Mutating an antibody Fv against a Tepidibacillus dehydrogenase

The target was a Tepidibacillus dehydrogenase, or possibly one domain of it: MQNHVSQNKQAKVEIYLTLAEFFKFPTEDFYQDVMNGTVDQLLVEMAKEANYTKPTVQLKGRFPNFSEMKQTYMRCFMGVIKPYAPPIESVYKVWTTDPTAGLSIAKSKGYLFGDAALHIRHLFEQFHLEIPDDYAKMPDHLTLLLEFLAFLIKETSEEHVNQFVADHLDWLEDFKQELLKVNDSSFYIDVTDIIISFINNEKRP

The starting Fv, numbered sequentially along each chain, was: VH: EVQLVESGGNLVQPGGSLRLSCEVSGFEDDNYIMSWVRQAPGQGLEWLSIIVDETVFGYAESVKDRFTISRPDSKNTLYLQMNSLRAEDTGTYFCARGIGKAILWMDVWGQGTTVTVSS VL: DIQMTQSPSSLSASVGDRVTITCQASQDLGVEVNWYQQKPGKAPKLLIYGADFLYTGVSSKFSGSGSGTHFTLTISSLQPEDIATYYCQQDDNGPYSFGGGTKVEIK

The two are predicted to dock like this:
């Protein structure tokens, strides 16, 4: 019983740390792990250990070389050539829900550093965690959200995990819709579908 | 701590070629966006080109097909190869670093190198 | 290409004056506008990004506002060290065009 529960939490932690790697700029080591099927096998095995609904994971062999994975990442996420889909929560939400805010962008979508970003910064402070310098202007980047989810699974209650998913991972369908506009984005569409499938297991029934 | 130093500016004749270099020091991981920007004497700023990692993402129309940005082997040196130079290419050439995964802005600039195209 | 029309092209003001510079875009940019200061003989320096966010280490005398097609840079109390040319830049779509600049001088 206790050993099974500990392995269950460890499997979930491994899942979300692995999924977070997809939203960092690709490394050659990660590319090799994706291409040789190591990531596919890990996600399927850890989903079973986590007692998650069995995912469809077919990420193996999807790029002819490392340069193509890097170019696909840049085309999807880096905002150099439109269309692109920044993996940042605030972009997909109204900037603030504060009815007293006087800023011109307060009720608009598409901006950085809205309410979601401020809440994540506050949560990190509450847990005595530092926001990495690379994320100072985007603490609500999907990489950081998934890494923080793994931390919450390990260190807090199921209720806190469920609330975090509801509050901060509720925008991934909108993200997917923007990503669909990007040419040759099917790899990252499939990664996004895997994430949506897994976090659905962490929602209240 | 990121510093950018341009070099290679010189006096050249019309139709000539010149290669500018930008040495990057204090480079941090994930700083993959670099640009060239020029400024003619007494004029405003003109964006010329952008490179992400080793991939060129664009050129200003005024220099397209004559200028080539490159960053071979992801080294700490950015190049601008300028061919078929014209008098209107005279100016100060800056390299600049862009950081921002969703917004492109140039937060670190070099001091510039001066190109004069004159007969 | 996105056209960035900056006004005025030059201005002269007294020490302590509030100075406002405007930038008009040919299409909706959301908040994807940056402001730079360039002192004579120096490289440009980033002041404001994302229309109204102050870059690290920049004096709070500078502020930005606007969205869509109309953007402003404000200097709350002009001082001699603020003599410079100021540029807006859009980063919505390449080519990432600059405004024509506003040269600020002291009377």
């Amino acid at each position: 019983m206790q050993n099974h529960v500990s392995q269950n939490k460890q499997a979930k932690v491994e899942i979300y740390l692995t999924l977070a790697e997809f939203f960092k700029f690709p490394t050659e080591d990660f590319y090799q792990d994706v291409m040789n099927g190591t990531v596919d096998q890990l996600l399927v095995e850890m989903a079973k250990e986590a007692n998650y609904t069995k995912p469809t994971v077919q990420l193996k062999g999807r790029f002819p070389n490392f340069s193509e994975m890097k170019q696909t990442y840049m085309r999807c996420f880096m905002g150099v050539i439109k269309p692109y889909a920044p993996p940042i929560e605030s972009v997909y939400k109204v900037w603030t829900t504060d009815p007293t805010a006087g800023l011109s962008i307060a009720k608009s979508k598409g901006y950085l550093f809205g309410d979601a970003a401020l809440h994540i910064r506050h949560l990190f402070e509450q847990f005595h965690l530092e926001i990495p310098d690379d994320y100072a202007k985007m603490p609500d980047h999907l990489t950081l959200l998934l890494e923080f989810l793994a931390f919450l699974i390990k260190e807090t209650s199921e209720e806190h995990v469920n609330q975090f998913v509801a509050d901060h991972l509720d925008w991934l369908e909108d993200f997917k819709q923007e990503l669909l506009k990007v040419n040759d984005s099917s790899f990252y569409i499939d990664v996004t579908d895997i994430i949506i499938s897994f976090i659905n297991n962490e929602k209240r029934p | 701590e990121v510093q950018l130093v341009e070099s290679g500016g010189n006096l050249v004749q019309p139709g000539g070629s010149l290669r500018l270099s930008c040495e990057v020091s204090g480079f941090e991981d994930d700083n993959y966006i670099m640009s060239w920007v020029r400024q003619a004497p007494g004029q405003g700023l003109e964006w010329l080109s952008i490179i992400v990692d080793e991939t060129v993402f664009g050129y200003a129309e005024s220099v397209k097909d004559r200028f080539t940005i490159s960053r071979p082997d992801s080294k700490n040196t950015l190049y601008l190869q300028m061919n078929s130079l014209r008098a209107e290419d005279t100016g100060t050439y800056f390299c600049a670093r862009g950081i921002g995964k969703a917004i492109l802005w140039m937060d670190v600039w070099g001091q510039g190198t001066t190109v004069t195209v004159s007969s | 290409d996105i056209q960035m029309t900056q006004s005025p092209s030059s201005l002269s003001a007294s020490v302590g004056d509030r100075v406002t510079i405007t930038c008009q875009a040919s299409q909706d940019l959301g908040v994807e506008v940056n402001w730079y200061q360039q002192k004579p003989g120096k490289a440009p320096k980033l002041l404001i990004y994302g229309a109204d966010f102050l870059y690290t280490g920049v004096s709070s005398k500078f502020s930005g506002s606007g969205s869509g097609t109309h953007f402003t840079l404000t200097i709350s109390s002009l001082q001699p060290e603020d003599i410079a040319t100021y540029y807006c830049q859009q980063d919505d779509n390449g080519p990432y065009s600059f405004g024509g600049g506003t040269k600020v001088e002291i009377k």

Every structure here, and every gain or loss in binding, was a computational estimate rather than a measurement.

Variant 1 put isoleucine in place of both heavy-chain Phe57 (CDR-H2) and Lys101 (CDR-H3), and aspartate in place of light-chain Gly30 (CDR-L1). The starting design, as incumbent, had no reliable pose, so its residues had no assignable contacts. The predicted binding outlook was negative. The variant also lacked a dependable pose, leaving the decline unexplained.

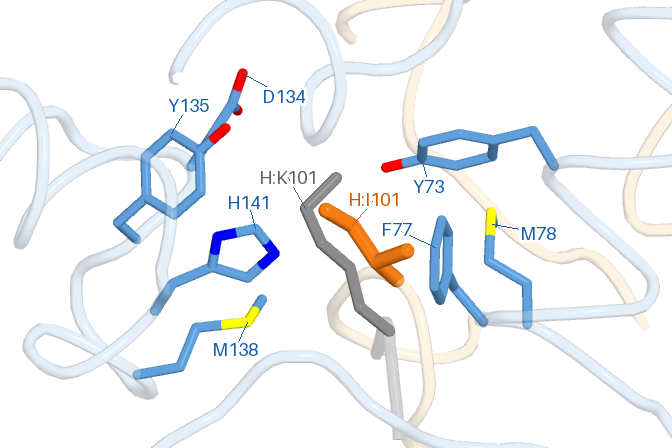
Isoleucine (orange) in place of heavy-chain Lys101 (gray), with target residues including Asp134, Tyr135 and His141 (blue). Only one of the repeated predictions is pictured each time, with dashes for its possible hydrogen bonds; the description keeps to bonds found in a majority of the models.

Variant 2 had serine in place of heavy-chain Val52, in CDR-H2. The mutation was predicted to make the antibody bind worse. Its placement stayed uncertain, though losing a nonpolar side chain may have mattered.

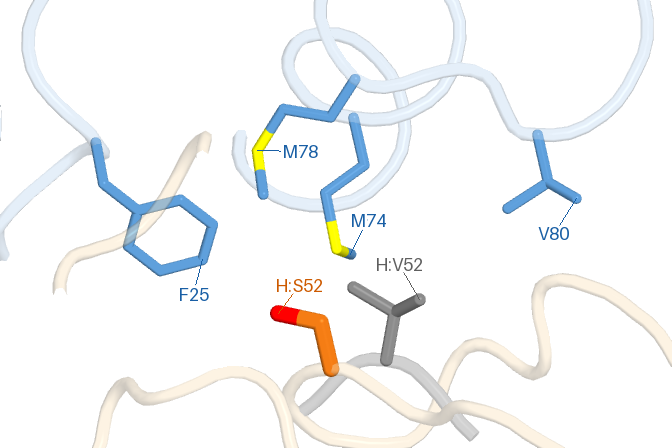
Serine in place of heavy-chain Val52, with target Phe25, Met74, Met78 and Val80.

Variant 3 combined isoleucine in place of heavy-chain Phe57, tryptophan in place of light-chain Gly30, and tyrosine in place of light-chain Asn93 (CDR-L3). As a result, predicted affinity decreased. The added aromatic rings brought no settled pose.

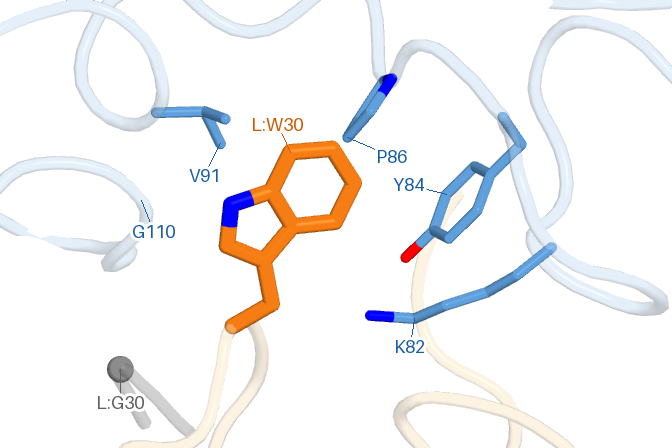
Tryptophan in place of light-chain Gly30, with target Lys82, Tyr84 and Pro86, the old binder overlaid on the new pose.

Variant 4 put arginine in place of both heavy-chain Phe57 and light-chain Asn93. The computed outlook was unfavorable, and neither positive charge found an identifiable partner.

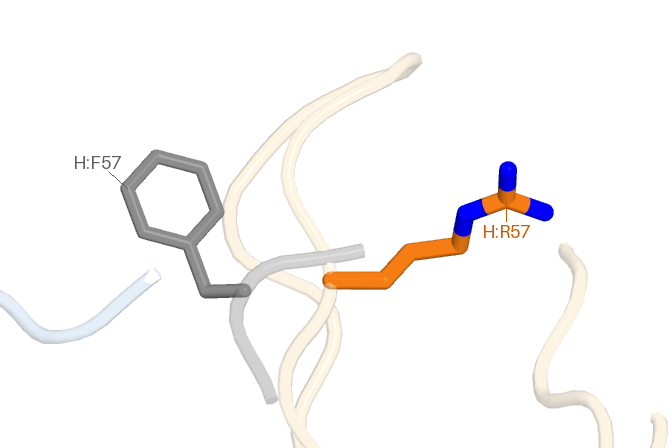
Arginine in place of heavy-chain Phe57, the old binder overlaid on the new pose, with no target residue near enough to draw.

Variant 5 carried serine in place of heavy-chain Phe57, aspartate in place of light-chain Gly30, and leucine in place of light-chain Val31. Together they weakened modelled binding, with no trustworthy contacts to say why.

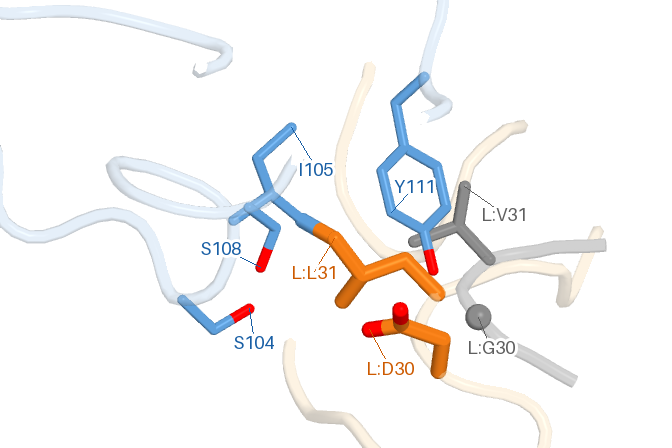
Leucine and aspartate in place of light-chain Val31 and Gly30, with target Ile105, Ser108 and Tyr111.

Variant 6 had only methionine in place of heavy-chain Phe57. Predicted affinity fell. The pose remained unresolved, but a flexible nonpolar chain seemed a poor substitute for the ring.

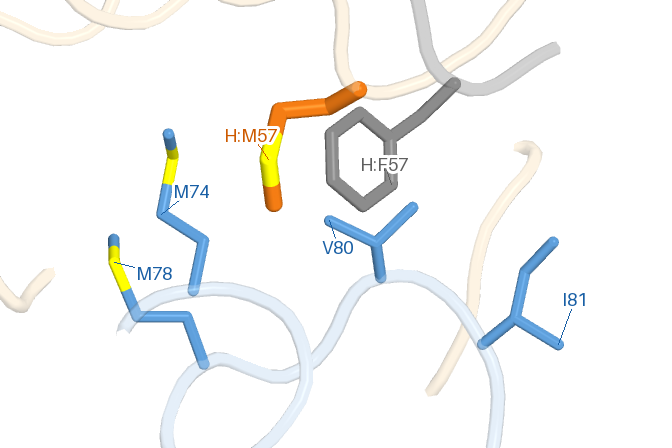
Methionine in place of heavy-chain Phe57, with target Met74, Met78, Val80 and Ile81.

Variant 7 brought proline in place of heavy-chain Phe57, leucine in place of light-chain Phe53 (CDR-L2), and glutamate in place of light-chain Asp92 (CDR-L3). The outlook for binding was computed to be negative. Proline can strain a loop, but no reliable structure implicated any one mutation.

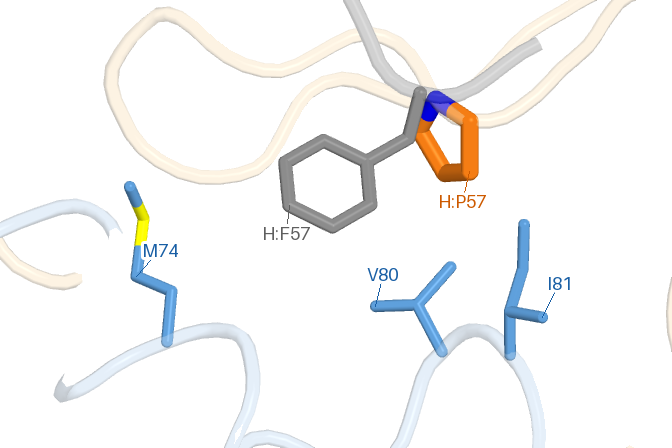
Proline in place of heavy-chain Phe57, with target Met74, Val80 and Ile81.

Variant 8 placed serine in place of heavy-chain Ile33 (CDR-H1) and histidine in place of heavy-chain Val52. The pair was expected to make binding worse. Both made nonpolar positions more polar, a possible cause that the uncertain pose could not confirm.

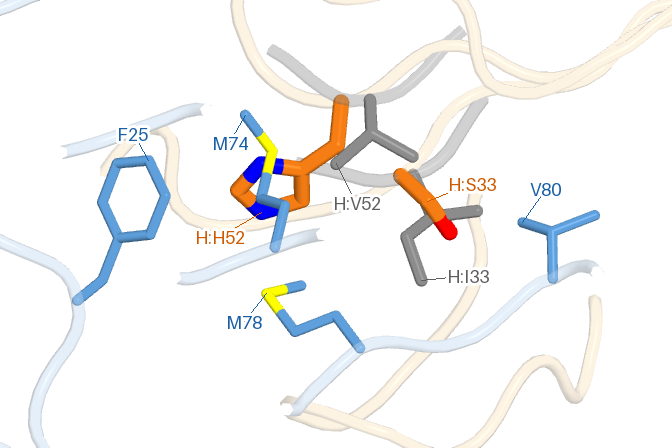
Histidine and serine in place of heavy-chain Val52 and Ile33, with target Phe25, Met74, Met78 and Val80.

Variant 9 had isoleucine alone in place of heavy-chain Phe57. Modelled affinity dropped, still without a settled pose. Taken with the methionine result, this suggested that the position needed more than nonpolar character, perhaps a broad, flat ring.

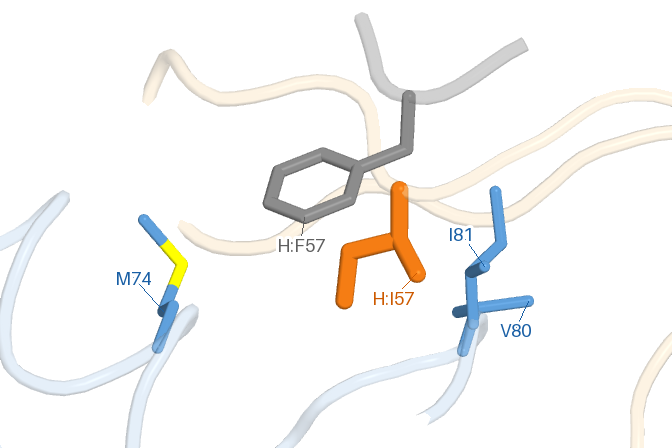
Isoleucine in place of heavy-chain Phe57, with target Met74, Val80 and Ile81.

Variant 10 put asparagine in place of heavy-chain Asp53, in CDR-H2. The predicted outlook was poorer. No contacts could be trusted, but since the two side chains are similar in shape, the lost charge was a plausible cause.

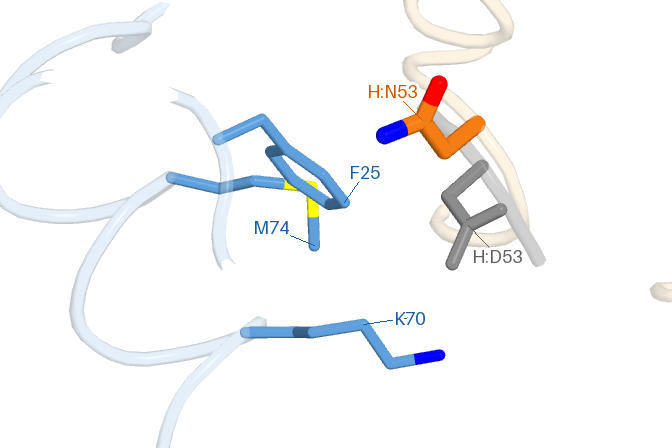
Asparagine in place of heavy-chain Asp53, with target Phe25, Lys70 and Met74.

Variant 11 had phenylalanine in place of heavy-chain Ile103 (CDR-H3) and lysine in place of light-chain Phe53, neither of which had assignable contacts. The pair was predicted to make the antibody bind far better, and this became the incumbent. A credible pose emerged, with Phe103 against target Tyr84, Pro86, Ile88 and Leu112, and Lys53 along target Tyr111. The larger ring probably filled that nonpolar patch, while lysine could lie against tyrosine with its charge exposed. Neither mutation was tested alone, so they shared the credit.

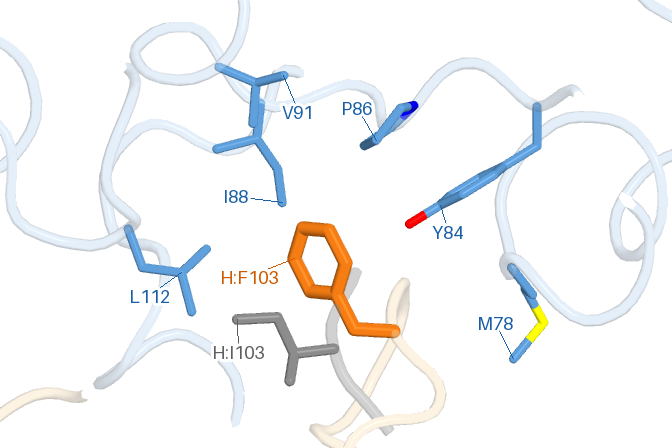
Phenylalanine in place of heavy-chain Ile103, with target Tyr84, Pro86, Ile88 and Leu112.

Variant 12 put glutamine in place of heavy-chain Asp30 (CDR-H1), which rested against target Asp134, and isoleucine in place of heavy-chain Thr55 (CDR-H2), which hydrogen-bonded to target Gln71. Predicted affinity decreased, and the incumbent stayed. Gln30 only grazed Asp134. Ile55 lay against target Lys70, Gln71 and Met74, and heavy-chain Glu54 gained a salt bridge to Lys70. However, the pose shifted, separating heavy-chain Phe103 from target Tyr84 and breaking a backbone hydrogen bond between light-chain Asp91 and target Lys82. Those losses may have outweighed the gains.

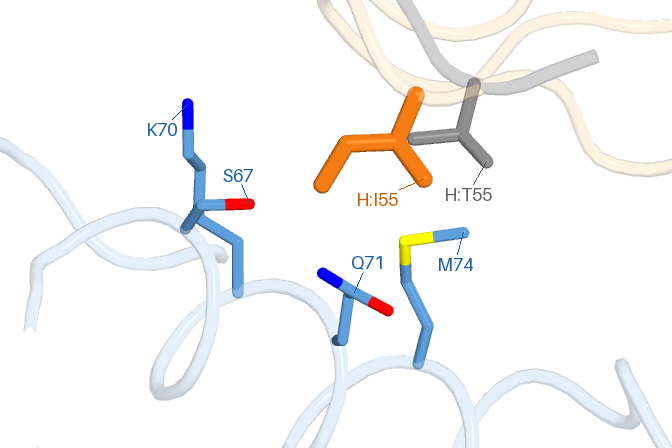
Isoleucine in place of heavy-chain Thr55, with target Ser67, Lys70, Gln71 and Met74.

Variant 13 combined glycine in place of heavy-chain Asn31 (CDR-H1), isoleucine in place of heavy-chain Lys101, and aspartate in place of light-chain Gly30. Only Lys101 had steady contacts, lying against target Asp134 and Tyr135 and forming a salt bridge with the former. The computed outlook was positive, and all three mutations entered the incumbent. Ile101 lost the bridge but kept both neighbors and reached target His141. Gly31 brushed target Phe25 and Met78, while light-chain Asp30 made no lasting contact. CDR-H1 traded some packing for a hydrogen bond from heavy-chain Tyr32 to Asp134, and light-chain Asp91 gained a salt bridge to target Lys82. These gains plausibly repaid the lost bridge, though no mutation was isolated. Two of the three had appeared in variant 1, a reminder that context matters.

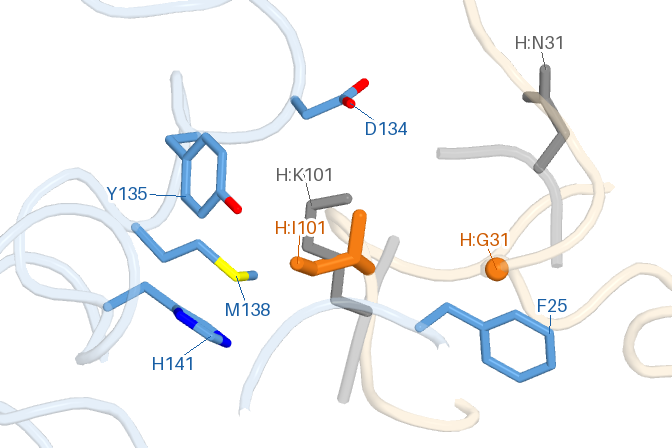
Isoleucine and glycine in place of heavy-chain Lys101 and Asn31, with target Phe25, Asp134, Tyr135 and His141.

Variant 14 had only isoleucine in place of heavy-chain Thr55, which now rested on target Met74. The mutation improved predicted binding and was carried forward. Ile55 spanned Lys70, Gln71 and Met74 on a target helix, and heavy-chain Glu54 again paired with Lys70, although heavy-chain Ile33 left target Val80. The larger nonpolar side chain probably covered the methionine and the neighboring carbon chains better. The decline in variant 12 may therefore have come from Gln30 or from the different background.

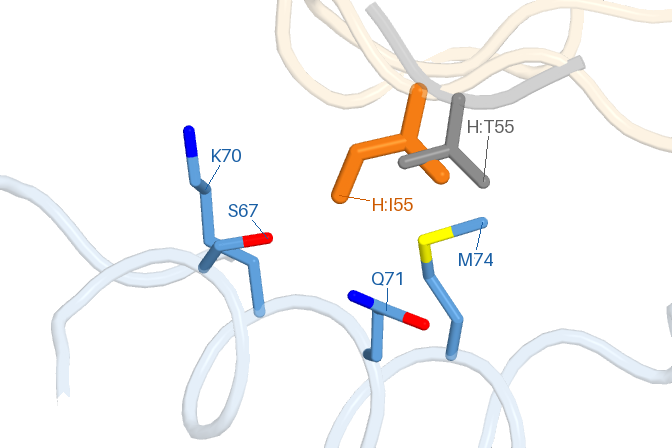
Isoleucine in place of heavy-chain Thr55, with target Ser67, Lys70, Gln71 and Met74.

Variant 15 put isoleucine in place of heavy-chain Ala102 and lysine in place of heavy-chain Leu104, both in CDR-H3, and serine in place of light-chain Tyr96 (CDR-L3). Ala102 had lightly touched target Phe77, Met78, Gly79, Tyr84 and Ile88, Leu104 had rested on Gly79, and Tyr96 had hydrogen-bonded to the backbone of target Val80. Predicted affinity fell sharply. Ile102 met target Ile88, Leu112 and Met138, but Lys104 only skimmed Tyr84 and Leu112, and Ser96 made no steady contact. Heavy-chain Phe103 also lost target Pro86, and light-chain Tyr49 lost its hydrogen bond to the Leu112 backbone. Crowding, an ill-placed charge and the missing tyrosine could each have contributed.

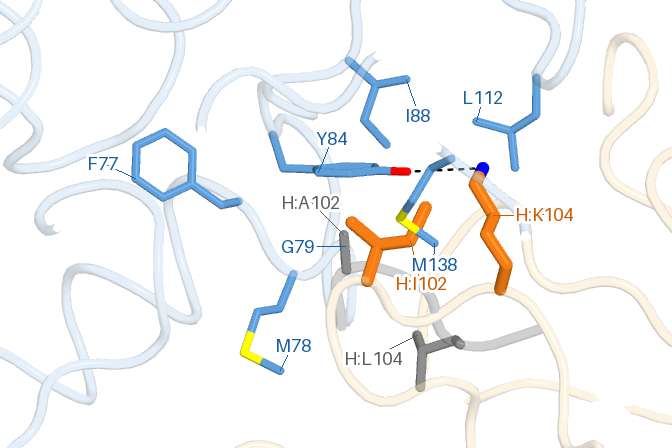
Isoleucine and lysine in place of heavy-chain Ala102 and Leu104, with target Gly79, Tyr84, Ile88, Leu112 and Met138.

Variant 16 carried glutamine in place of heavy-chain Asp30, lysine in place of heavy-chain Leu104, and serine in place of light-chain Gly94 (CDR-L3). Asp30 had grazed target Phe25, Leu104 had lain on target Gly79, and Gly94 had no regular partner. The modelled outlook was strongly negative. Gln30 packed against Phe25, Lys104 hydrogen-bonded to the Gly79 backbone, and Ser94 stayed free. Light-chain Asp91, however, lost both its links to target Lys82. One hydrogen bond was probably poor payment for putting a charge within the interface.

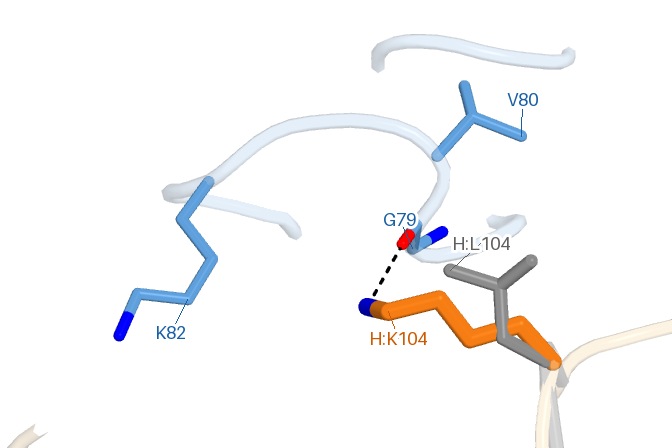
Lysine in place of heavy-chain Leu104, with target Gly79, Val80 and Lys82.

Variant 17 had lysine in place of heavy-chain Leu104, the partner of target Gly79, and isoleucine in place of light-chain Val31, which brushed target Ser108. The pair was predicted to make binding much worse. Lys104 made only slight contact with Gly79 and Tyr84, and Ile31 had no steady partner. Light-chain Asp91 again released target Lys82, which paired with light-chain Asp92 instead. Lys104 was never tested alone, but its presence in three large declines made it the likeliest cause.

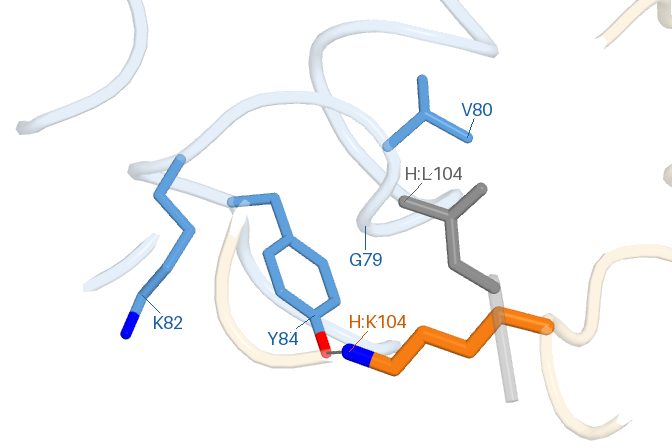
Lysine in place of heavy-chain Leu104, with target Gly79, Val80, Lys82 and Tyr84.

The best design was variant 14, with a confident modelled interface and far better predicted binding than the start. It retained heavy-chain Gly31, Ile55, Ile101 and Phe103, and light-chain Asp30 and Lys53: VH: EVQLVESGGNLVQPGGSLRLSCEVSGFEDDGYIMSWVRQAPGQGLEWLSIIVDEIVFGYAESVKDRFTISRPDSKNTLYLQMNSLRAEDTGTYFCARGIGIAFLWMDVWGQGTTVTVSS VL: DIQMTQSPSSLSASVGDRVTITCQASQDLDVEVNWYQQKPGKAPKLLIYGADKLYTGVSSKFSGSGSGTHFTLTISSLQPEDIATYYCQQDDNGPYSFGGGTKVEIK

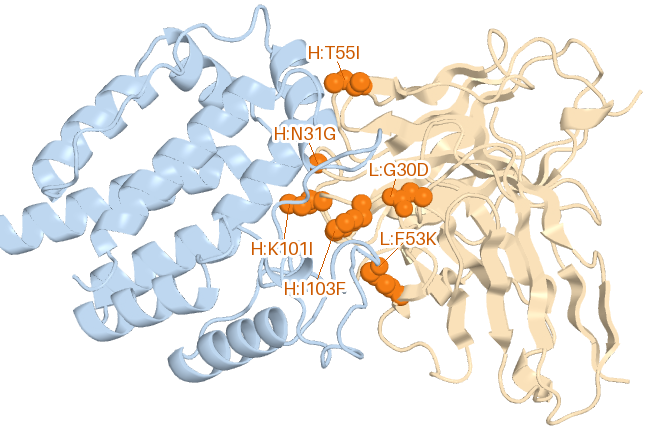
The final complex, with the target pale blue, the binder pale orange and the mutated side chains as orange spheres.

The predictions favored a nonpolar center built on CDR-H3: an aromatic ring at heavy-chain 103 against target Tyr84, Pro86, Ile88, Leu112 and Met138, flanked by isoleucine at 101 on Tyr135 and His141 and leucine at 104 on Gly79. A second nonpolar group, heavy-chain Ile33, Val52, Ile55 and Phe57, covered target Phe25, Met74, Met78 and Val80. Of all the retained mutations, only Ile55 showed a predicted benefit on its own.

Around these patches, the models favored acidic side chains facing target lysines: heavy-chain Asp53 and Glu54 at Lys70, heavy-chain Asp107 at Lys137, and light-chain Glu32 and Asp91 at Lys82. Hydrogen bonds ran from heavy-chain Tyr32 to target Asp134, and from light-chain Tyr49, Lys53 and Tyr96 to the target backbone at Leu112, Lys109 and Val80.

The predictions argued against lysine at heavy-chain 104 and against combinations that loosened Phe103 or the hold of light-chain Asp91 on target Lys82. More tentatively, since those variants lacked reliable poses, they disfavored replacing heavy-chain Phe57, making Val52 polar or removing the charge of Asp53.